# Reshaping a nanobody against a sigma-70 region 4 domain

A phenylalanine near the C-terminal end of the target offered a flat, greasy ring on a helix otherwise rich in charged side chains. The target was an RNA polymerase sigma-70 region 4 domain-containing protein, and the binder was a nanobody. All structures and changes in binding described here were computed, and none was measured in a laboratory.

Target sequence: MANQGASGVENADLPRTEWERLIDEWIFNERDRGILKRRLLDGITFERLAEEFDLSERHVKNIVYKGTDKIFKHI

Starting nanobody: QVQLQESGGGLVQAGGSLRLSCAASGRTDDIFVMAWFRQTPGKEREFVAAISWRSGDTLYADSVKGRLTISRGNAKNTVSLQMNVLKPDDTAVYYCAALAIGGGINYRYWGQGTQVTVSS

Backbone model:
Amino acid sequence: MANQGASGVENADLPRTEWERLIDEWIFNERDRGILKRRLLDGITFERLAEEFDLSERHVKNIVYKGTDKIFKHI
Amino acid sequence: QVQLQESGGGLVQAGGSLRLSCAASGRTDDIFVMAWFRQTPGKEREFVAAISWRSGDTLYADSVKGRLTISRGNAKNTVSLQMNVLKPDDTAVYYCAALAIGGGINYRYWGQGTQVTVSS
Repeated sequence: MANQGASGVENADLPRTEWERLIDEWIFNERDRGILKRRLLDGITFERLAEEFDLSERHVKNIVYKGTDKIFKHI
Repeated sequence: QVQLQESGGGLVQAGGSLRLSCAASGRTDDIFVMAWFRQTPGKEREFVAAISWRSGDTLYADSVKGRLTISRGNAKNTVSLQMNVLKPDDTAVYYCAALAIGGGINYRYWGQGTQVTVSS
């Protein structure tokens, strides 16, 4: 959880487990959690994610962008 | 994989204004947040402001609220820091930083900094 005296964005050197906790806490869809973790924590490209999850690249981008907006609000 | 270049620094009198810009290039899809930090000699680097790359949501350090505004720039993949009612205490090197993916999420990419000097 973000420090009350400083936001997570301000001190964004959080360990992987804390980023996973934020994703699990605020992203309810299991597929979307997987996509977000792969994108944000493993650095997997939108193209590879589209292939892995059998979705369009546009759909993957929407999932990631909506997810990151939600994570940003709760850091 | 992301390169950041600041511009717009300079000398200004107290009460004046400056607009800083930061242009991002390279793998900009890896960017989560763009932020400004500043540093004076002998002190730790200080967070100033951040903007979410996609949503445009902003966050400010308490010391700059109401005077400094971060926004998306007019050019693609840029952010701006509008600095109003500048005080001598705002004198510092201002750094643009990207909170980006690549083995974790951290401020991995930094510009070289741009000097802002506010004279009395």

Residues are numbered sequentially along each chain, not by an antibody scheme. That phenylalanine, the target's F72, initially met the binder's CDR1 and CDR2 loops, while CDR3 lay against the target's A12, W19, L40 and L41. Every swap was made in the binder, on the best design so far.

## Across the three binding loops

For the variant carrying F32M, S55D and Y107E, predicted engagement of the target waned sharply. Originally, F32 in CDR1 had rested on the target's T68, S55 in CDR2 on its D69, and Y107 in CDR3 had hydrogen-bonded to its V9 backbone. The variant had no reliable pose, so the cost of losing two aromatic rings could not be separated from that of adding two acids.

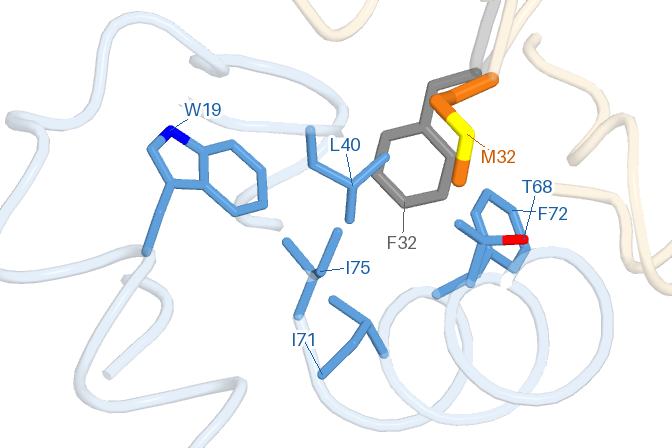
F32M, laid onto the earlier pose near target W19, L40, T68 and F72, with the old side chain gray, the new one orange and target residues blue. In every panel, a dashed line is a polar contact in that particular model; the discussion ignores those that don't recur across predictions.

In this model, D29G, T58Y and G103S together appeared to leave the binder much worse at binding the target. D29 in CDR1 had touched the target's F46 and made a backbone hydrogen bond to its R39, whereas T58 and G103 only grazed the target. Adding one glycine and removing another may have changed the loop shapes, but no dependable pose emerged to show it.

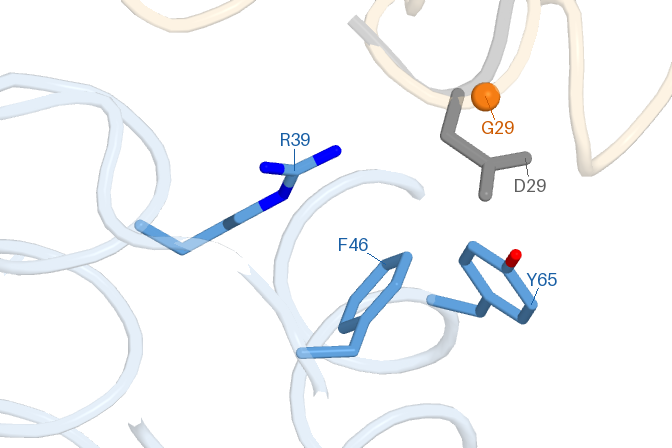
D29G, laid onto the earlier pose near target R39, F46 and Y65.

With L99F, binding to the target was likely to be poorer. This CDR3 leucine had packed against the target's A12. The variant could not be placed with confidence, though a rigid ring may simply have been too bulky there. The starting design remained the best so far.

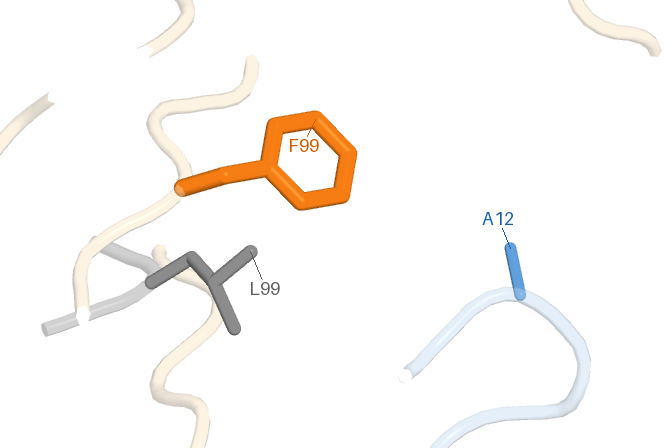
L99F beside target A12.

## CDR2 and the target's D69 and F72

The computed verdict for A50P, D57S and N106K was improved binding. P50 kept alanine's contact with the target's V9 and also reached F72, as did the binder's L59. S57 stayed on F72 and hydrogen-bonded to the target's D69, while K106 in CDR3 made no lasting contact. Closer nonpolar packing around the ring was a plausible benefit, although no swap could be credited alone. All three were carried forward.

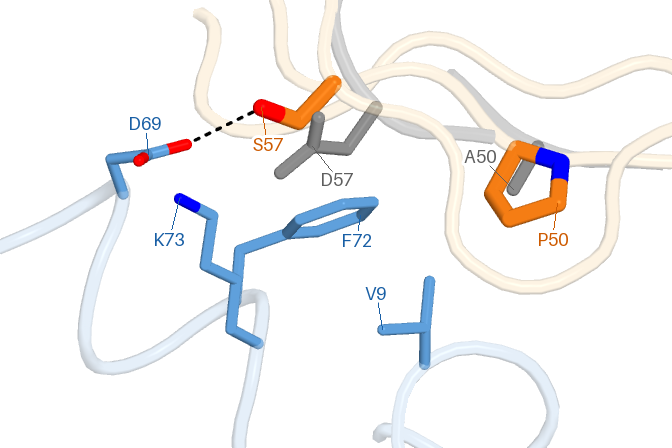
D57S and A50P with target V9, D69, F72 and K73.

The S52N variant was predicted to bind the target better. Both serine and asparagine at this CDR2 position lay against the target's F72, so the contacts did not explain the gain. An amide does reach farther than a hydroxyl and offers more hydrogen-bonding options. N52 joined the best design so far.

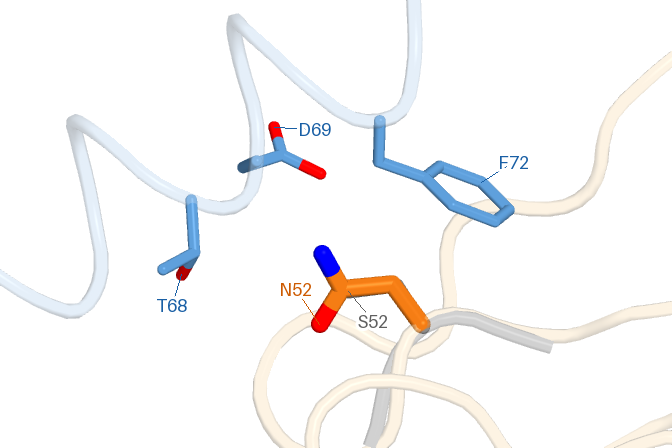
S52N with target T68, D69 and F72.

Had S57D been adopted at this point, binding would probably have been compromised. The restored aspartate still touched the target's F72, but the binder's positions 55 and 57 both lost their hydrogen bonds to D69, and P50 slipped off F72. N52 picked up a bond to D69, which apparently did not compensate in this setting. Serine stayed.

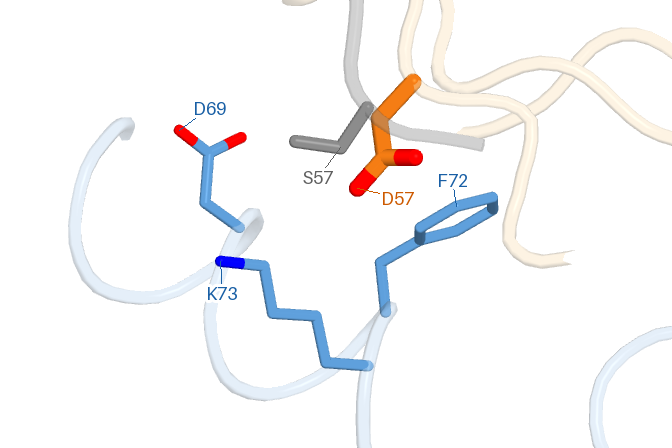
S57D with target D69, F72 and K73.

## The nonpolar patch around the target's L40

With V33I, I101F and I105L, modelled engagement of the target intensified. I33 in CDR1 kept valine's contacts with the target's V9 and F72. In CDR3, F101 retained the target's R39 and L40 and extended to V64 and T68, while L105 held W19 and L40 but let go of L41. The binder's F32 also reached L40 and its N52 bonded to D69, though D29 left the target's F46. Fuller coverage of this greasy surface may explain the gain, and the three swaps were kept as a group.

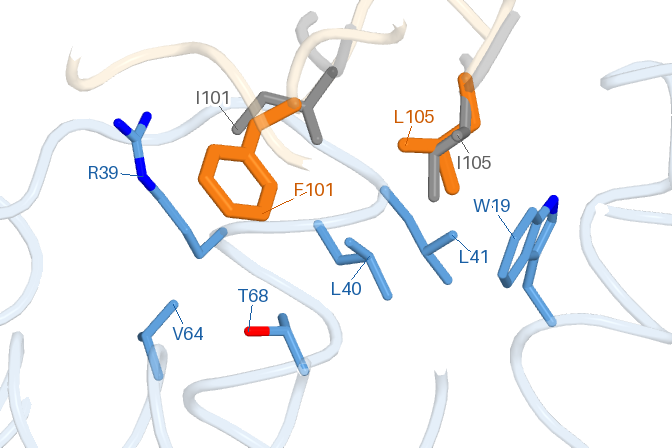
I105L and I101F with target W19, R39, L40, L41, V64 and T68.

## Contacts along the target's V9 and D69

In this model, I51L, S57Q and Y107N appeared to leave the binder far worse at binding. I51 in CDR2 had only brushed the target's F72, S57 had bonded to D69, and Y107 had covered V9 and A12. Asparagine cannot match tyrosine's reach or flat surface, but without a trustworthy pose the responsible swap remained unknown.

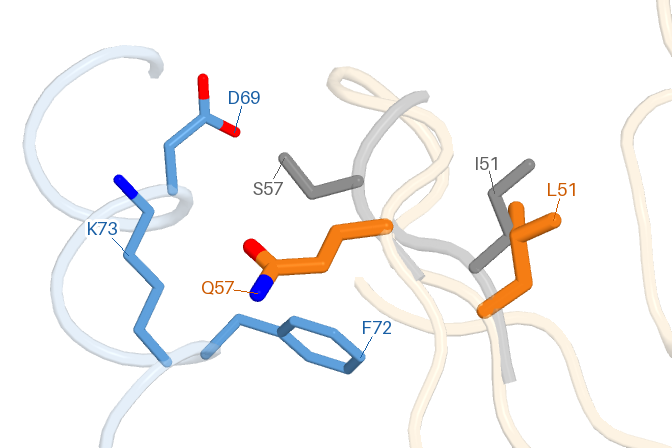
S57Q and I51L with target D69, F72 and K73.

With P50A, K106Y and Y107F, binding was likely to be much poorer. A50 kept proline's partners, and Y106 found the target's D13. F107, lacking a hydroxyl, lost the hydrogen bond to the target's V9 backbone as well as the contact with A12. Farther away, the binder's F32 came off W19 and L40, and D29 lost its bond to R39. The missing hydroxyl was a reasonable suspect, but it was never tested alone.

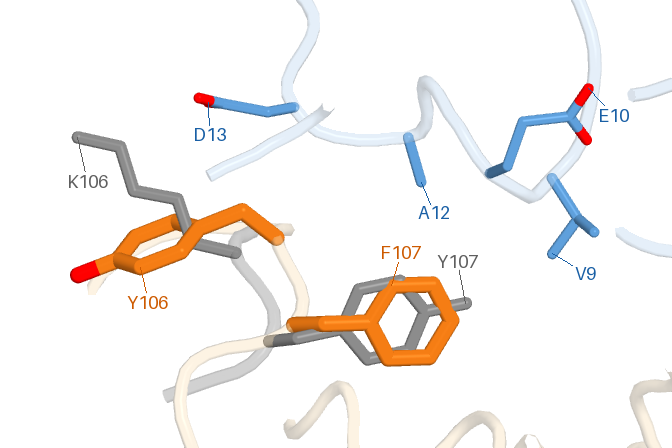
Y107F and K106Y with target V9, E10, A12 and D13.

For S55W, the predicted verdict was worsened binding. The small CDR2 serine had hydrogen-bonded to the target's D69. Tryptophan spread across Y65, K66 and D69 but gave up that bond, and the binder's F32 lost the target's L40. Touching more residues was apparently no advantage at this polar spot.

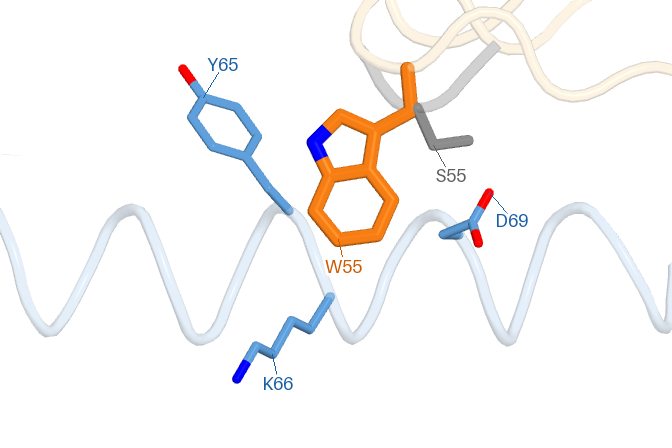
S55W with target Y65, K66 and D69.

The variant with N52L, S55Y and F101V was expected to bind the target less well. L52 lay against the target's T68, D69 and F72, and Y55 against Y65, but neither kept its predecessor's hydrogen bond to D69. The shorter V101 touched G43 but no longer reached V64 or T68, and the binder's F32 lost F72. Either the missing bonds or the reduced packing could have been responsible.

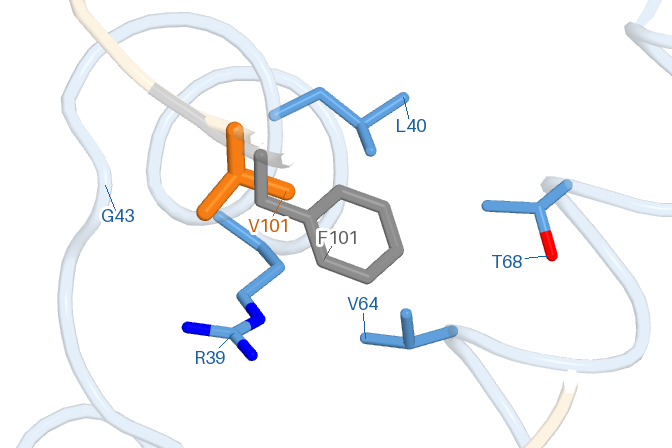
F101V with target R39, L40, G43, V64 and T68.

## CDR1 between the target's W19 and F72

If F32H were made, binding would probably be badly compromised. In the best design so far, F32 spanned the target's W19, L40, T68 and F72. The more polar histidine kept T68 and F72 and bonded to D69, but lost W19 and L40. The pose shifted, taking the binder's I33, P50 and N52 off F72, and new contacts elsewhere did not seem to make up for it.

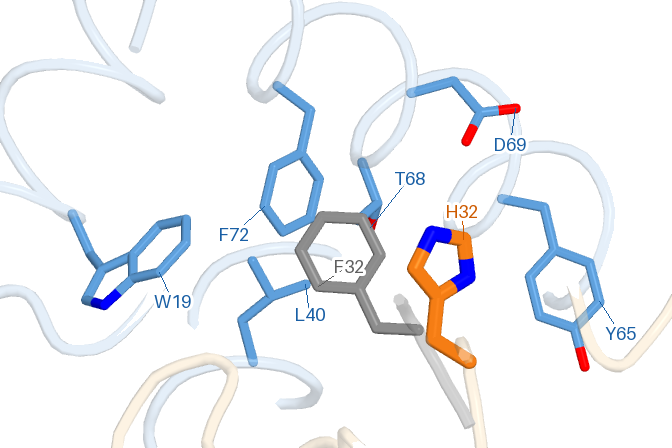
F32H with target W19, L40, T68, D69 and F72.

In the F32L variant, predicted engagement also fell steeply. Leucine likewise held the target's T68 and F72 without reaching W19 or L40, and the binder again moved, with P50 and N52 leaving F72. Histidine offered a ring and leucine a nonpolar surface, so the two results suggested that this position needed phenylalanine's combination of size and hydrophobicity.

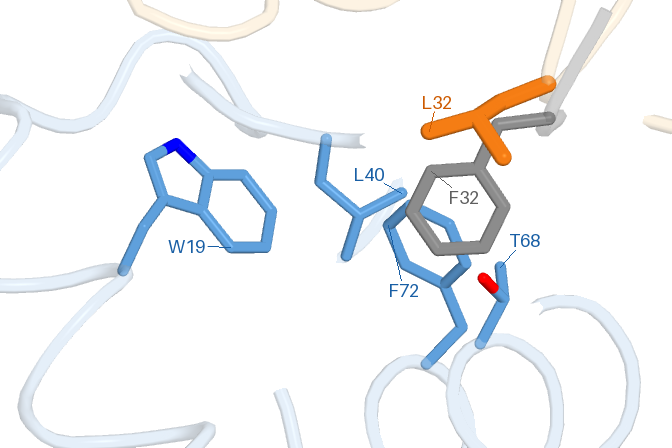
F32L with target W19, L40, T68 and F72.

## The CDR3 backbone and the CDR2 strand

In this model, G102K appeared to make the binder much worse at binding the target. The CDR3 glycine had formed a backbone-to-backbone hydrogen bond with the target's L40. Lysine touched G43 instead, and the binder's F32 lost W19. Glycine can adopt backbone angles that other residues resist, which may have allowed the close approach.

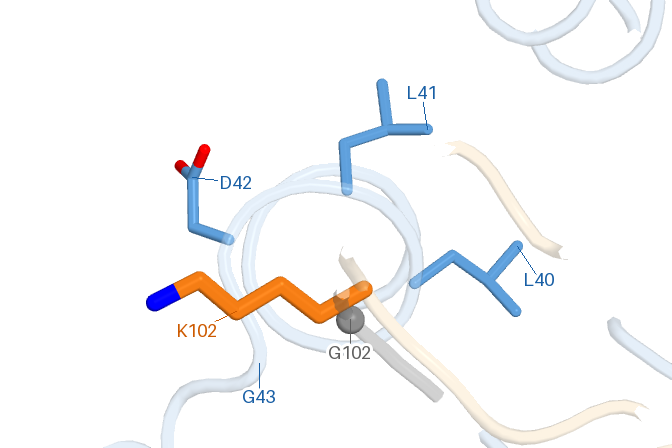
G102K with target L40, L41, D42 and G43.

With I51F, binding was likely to be far poorer. Both side chains only skimmed the target's F72, and the binder's L105 even gained L41, so the contacts gave no explanation. This position usually faces into a nanobody's own fold, where a larger ring might have disturbed the support for CDR2.

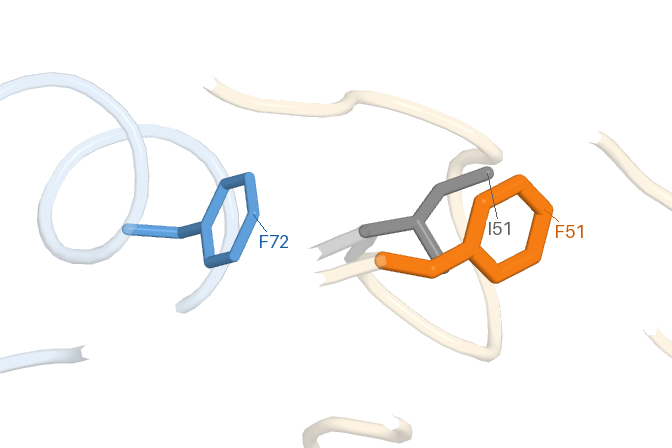
I51F near target F72.

When S57D was tried again, now alongside I33, F101 and L105, the computed verdict was improved binding. As before, aspartate stayed on the target's F72, and positions 55 and 57 lost their bonds to D69. The binder's D29 also lost its bond to R39, and F32 left L40. This time, however, G103 and G104 formed backbone hydrogen bonds with the target's L41 backbone, and L105 made a backbone hydrogen bond to W19. The revised loops may have let CDR3 settle more closely, reversing the effect of an identical swap. D57 was carried forward.

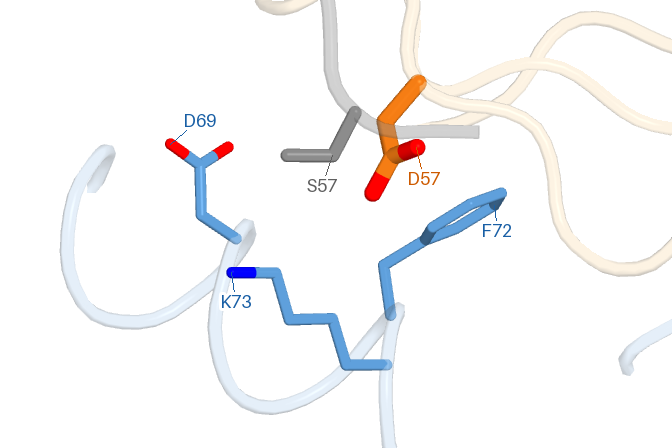
S57D with target D69, F72 and K73.

The I51V variant was predicted to bind the target about the same. Valine, like isoleucine, made only glancing contact with the target's F72. A slightly smaller branched side chain thus seemed acceptable where phenylalanine had not been. The best design so far kept isoleucine.

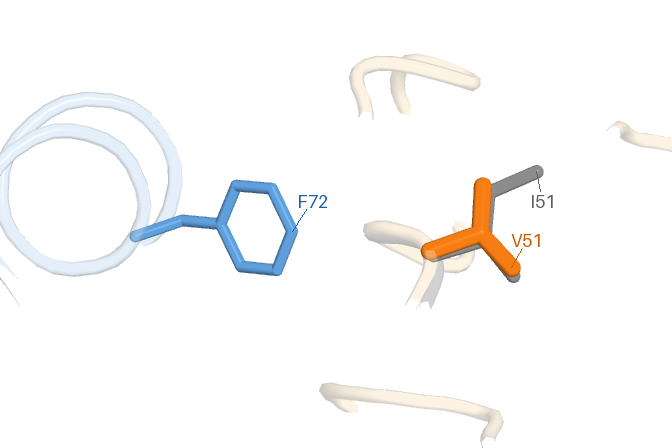
I51V near target F72.

If D57S, L59P and L99N were made together, binding would probably be severely compromised. S57 and S55 regained their bonds to the target's D69, and P59 still touched F72. N99 bonded to the target's A12 backbone but gave up leucine's packing on A12 and W19, while the binder's L105 lost its bond to W19. A polar residue on that greasy patch, or a proline in the CDR2 strand, could have added to the cost of undoing the earlier gain.

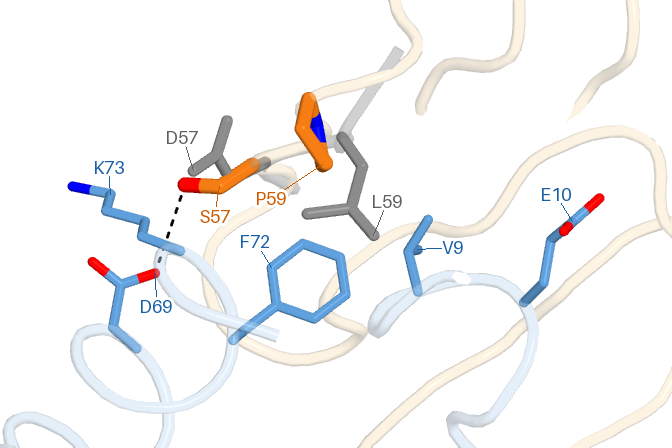
D57S and L59P with target V9, D69, F72 and K73.

## What the target wants from a binder

The best design overall carried V33I, A50P, S52N, I101F, I105L and N106K, with position 57 back at aspartate. It had a confidently modelled interface and was predicted to bind far better than the start.

Final nanobody: QVQLQESGGGLVQAGGSLRLSCAASGRTDDIFIMAWFRQTPGKEREFVAPINWRSGDTLYADSVKGRLTISRGNAKNTVSLQMNVLKPDDTAVYYCAALAFGGGLKYRYWGQGTQVTVSS

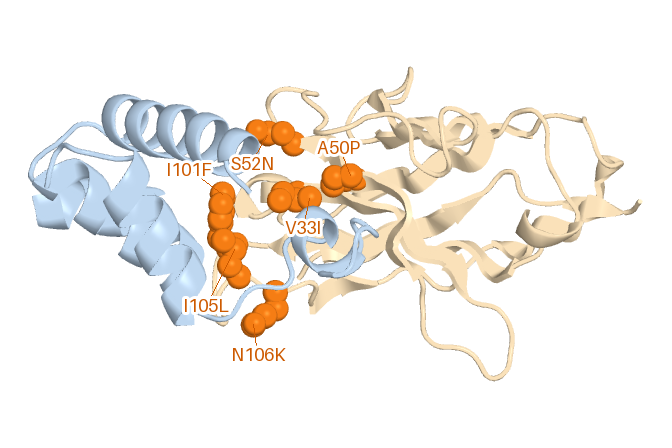
The final complex, with the target pale blue, the binder pale orange and side chains that differ from the start as orange spheres.

The predictions favored surrounding the target's F72 with the binder's I33, P50, N52, D57 and L59, and bridging from it to W19 with phenylalanine at position 32. The best design covered the target's W19 and L40 patch with L99, F101 and L105, while glycines at 102 to 104 bonded to the backbone of L40 and L41.

Polar contacts completed this arrangement. The binder's N52 and R54 engaged the target's D69, D30 formed a salt bridge with R39, and K106 and Y107 bonded to the backbone at L14 and N11. Tyrosine at 107 seemed worth keeping, although it was only ever changed alongside other residues.

The predictions argued against smaller or more polar residues at 32, bulky aromatics at 51, 55 and 99, and lysine in place of G102. They favored aspartate at 57 only once I33, F101 and L105 were present, so a swap that lost in one setting could be worth retesting after the rest of the interface had changed.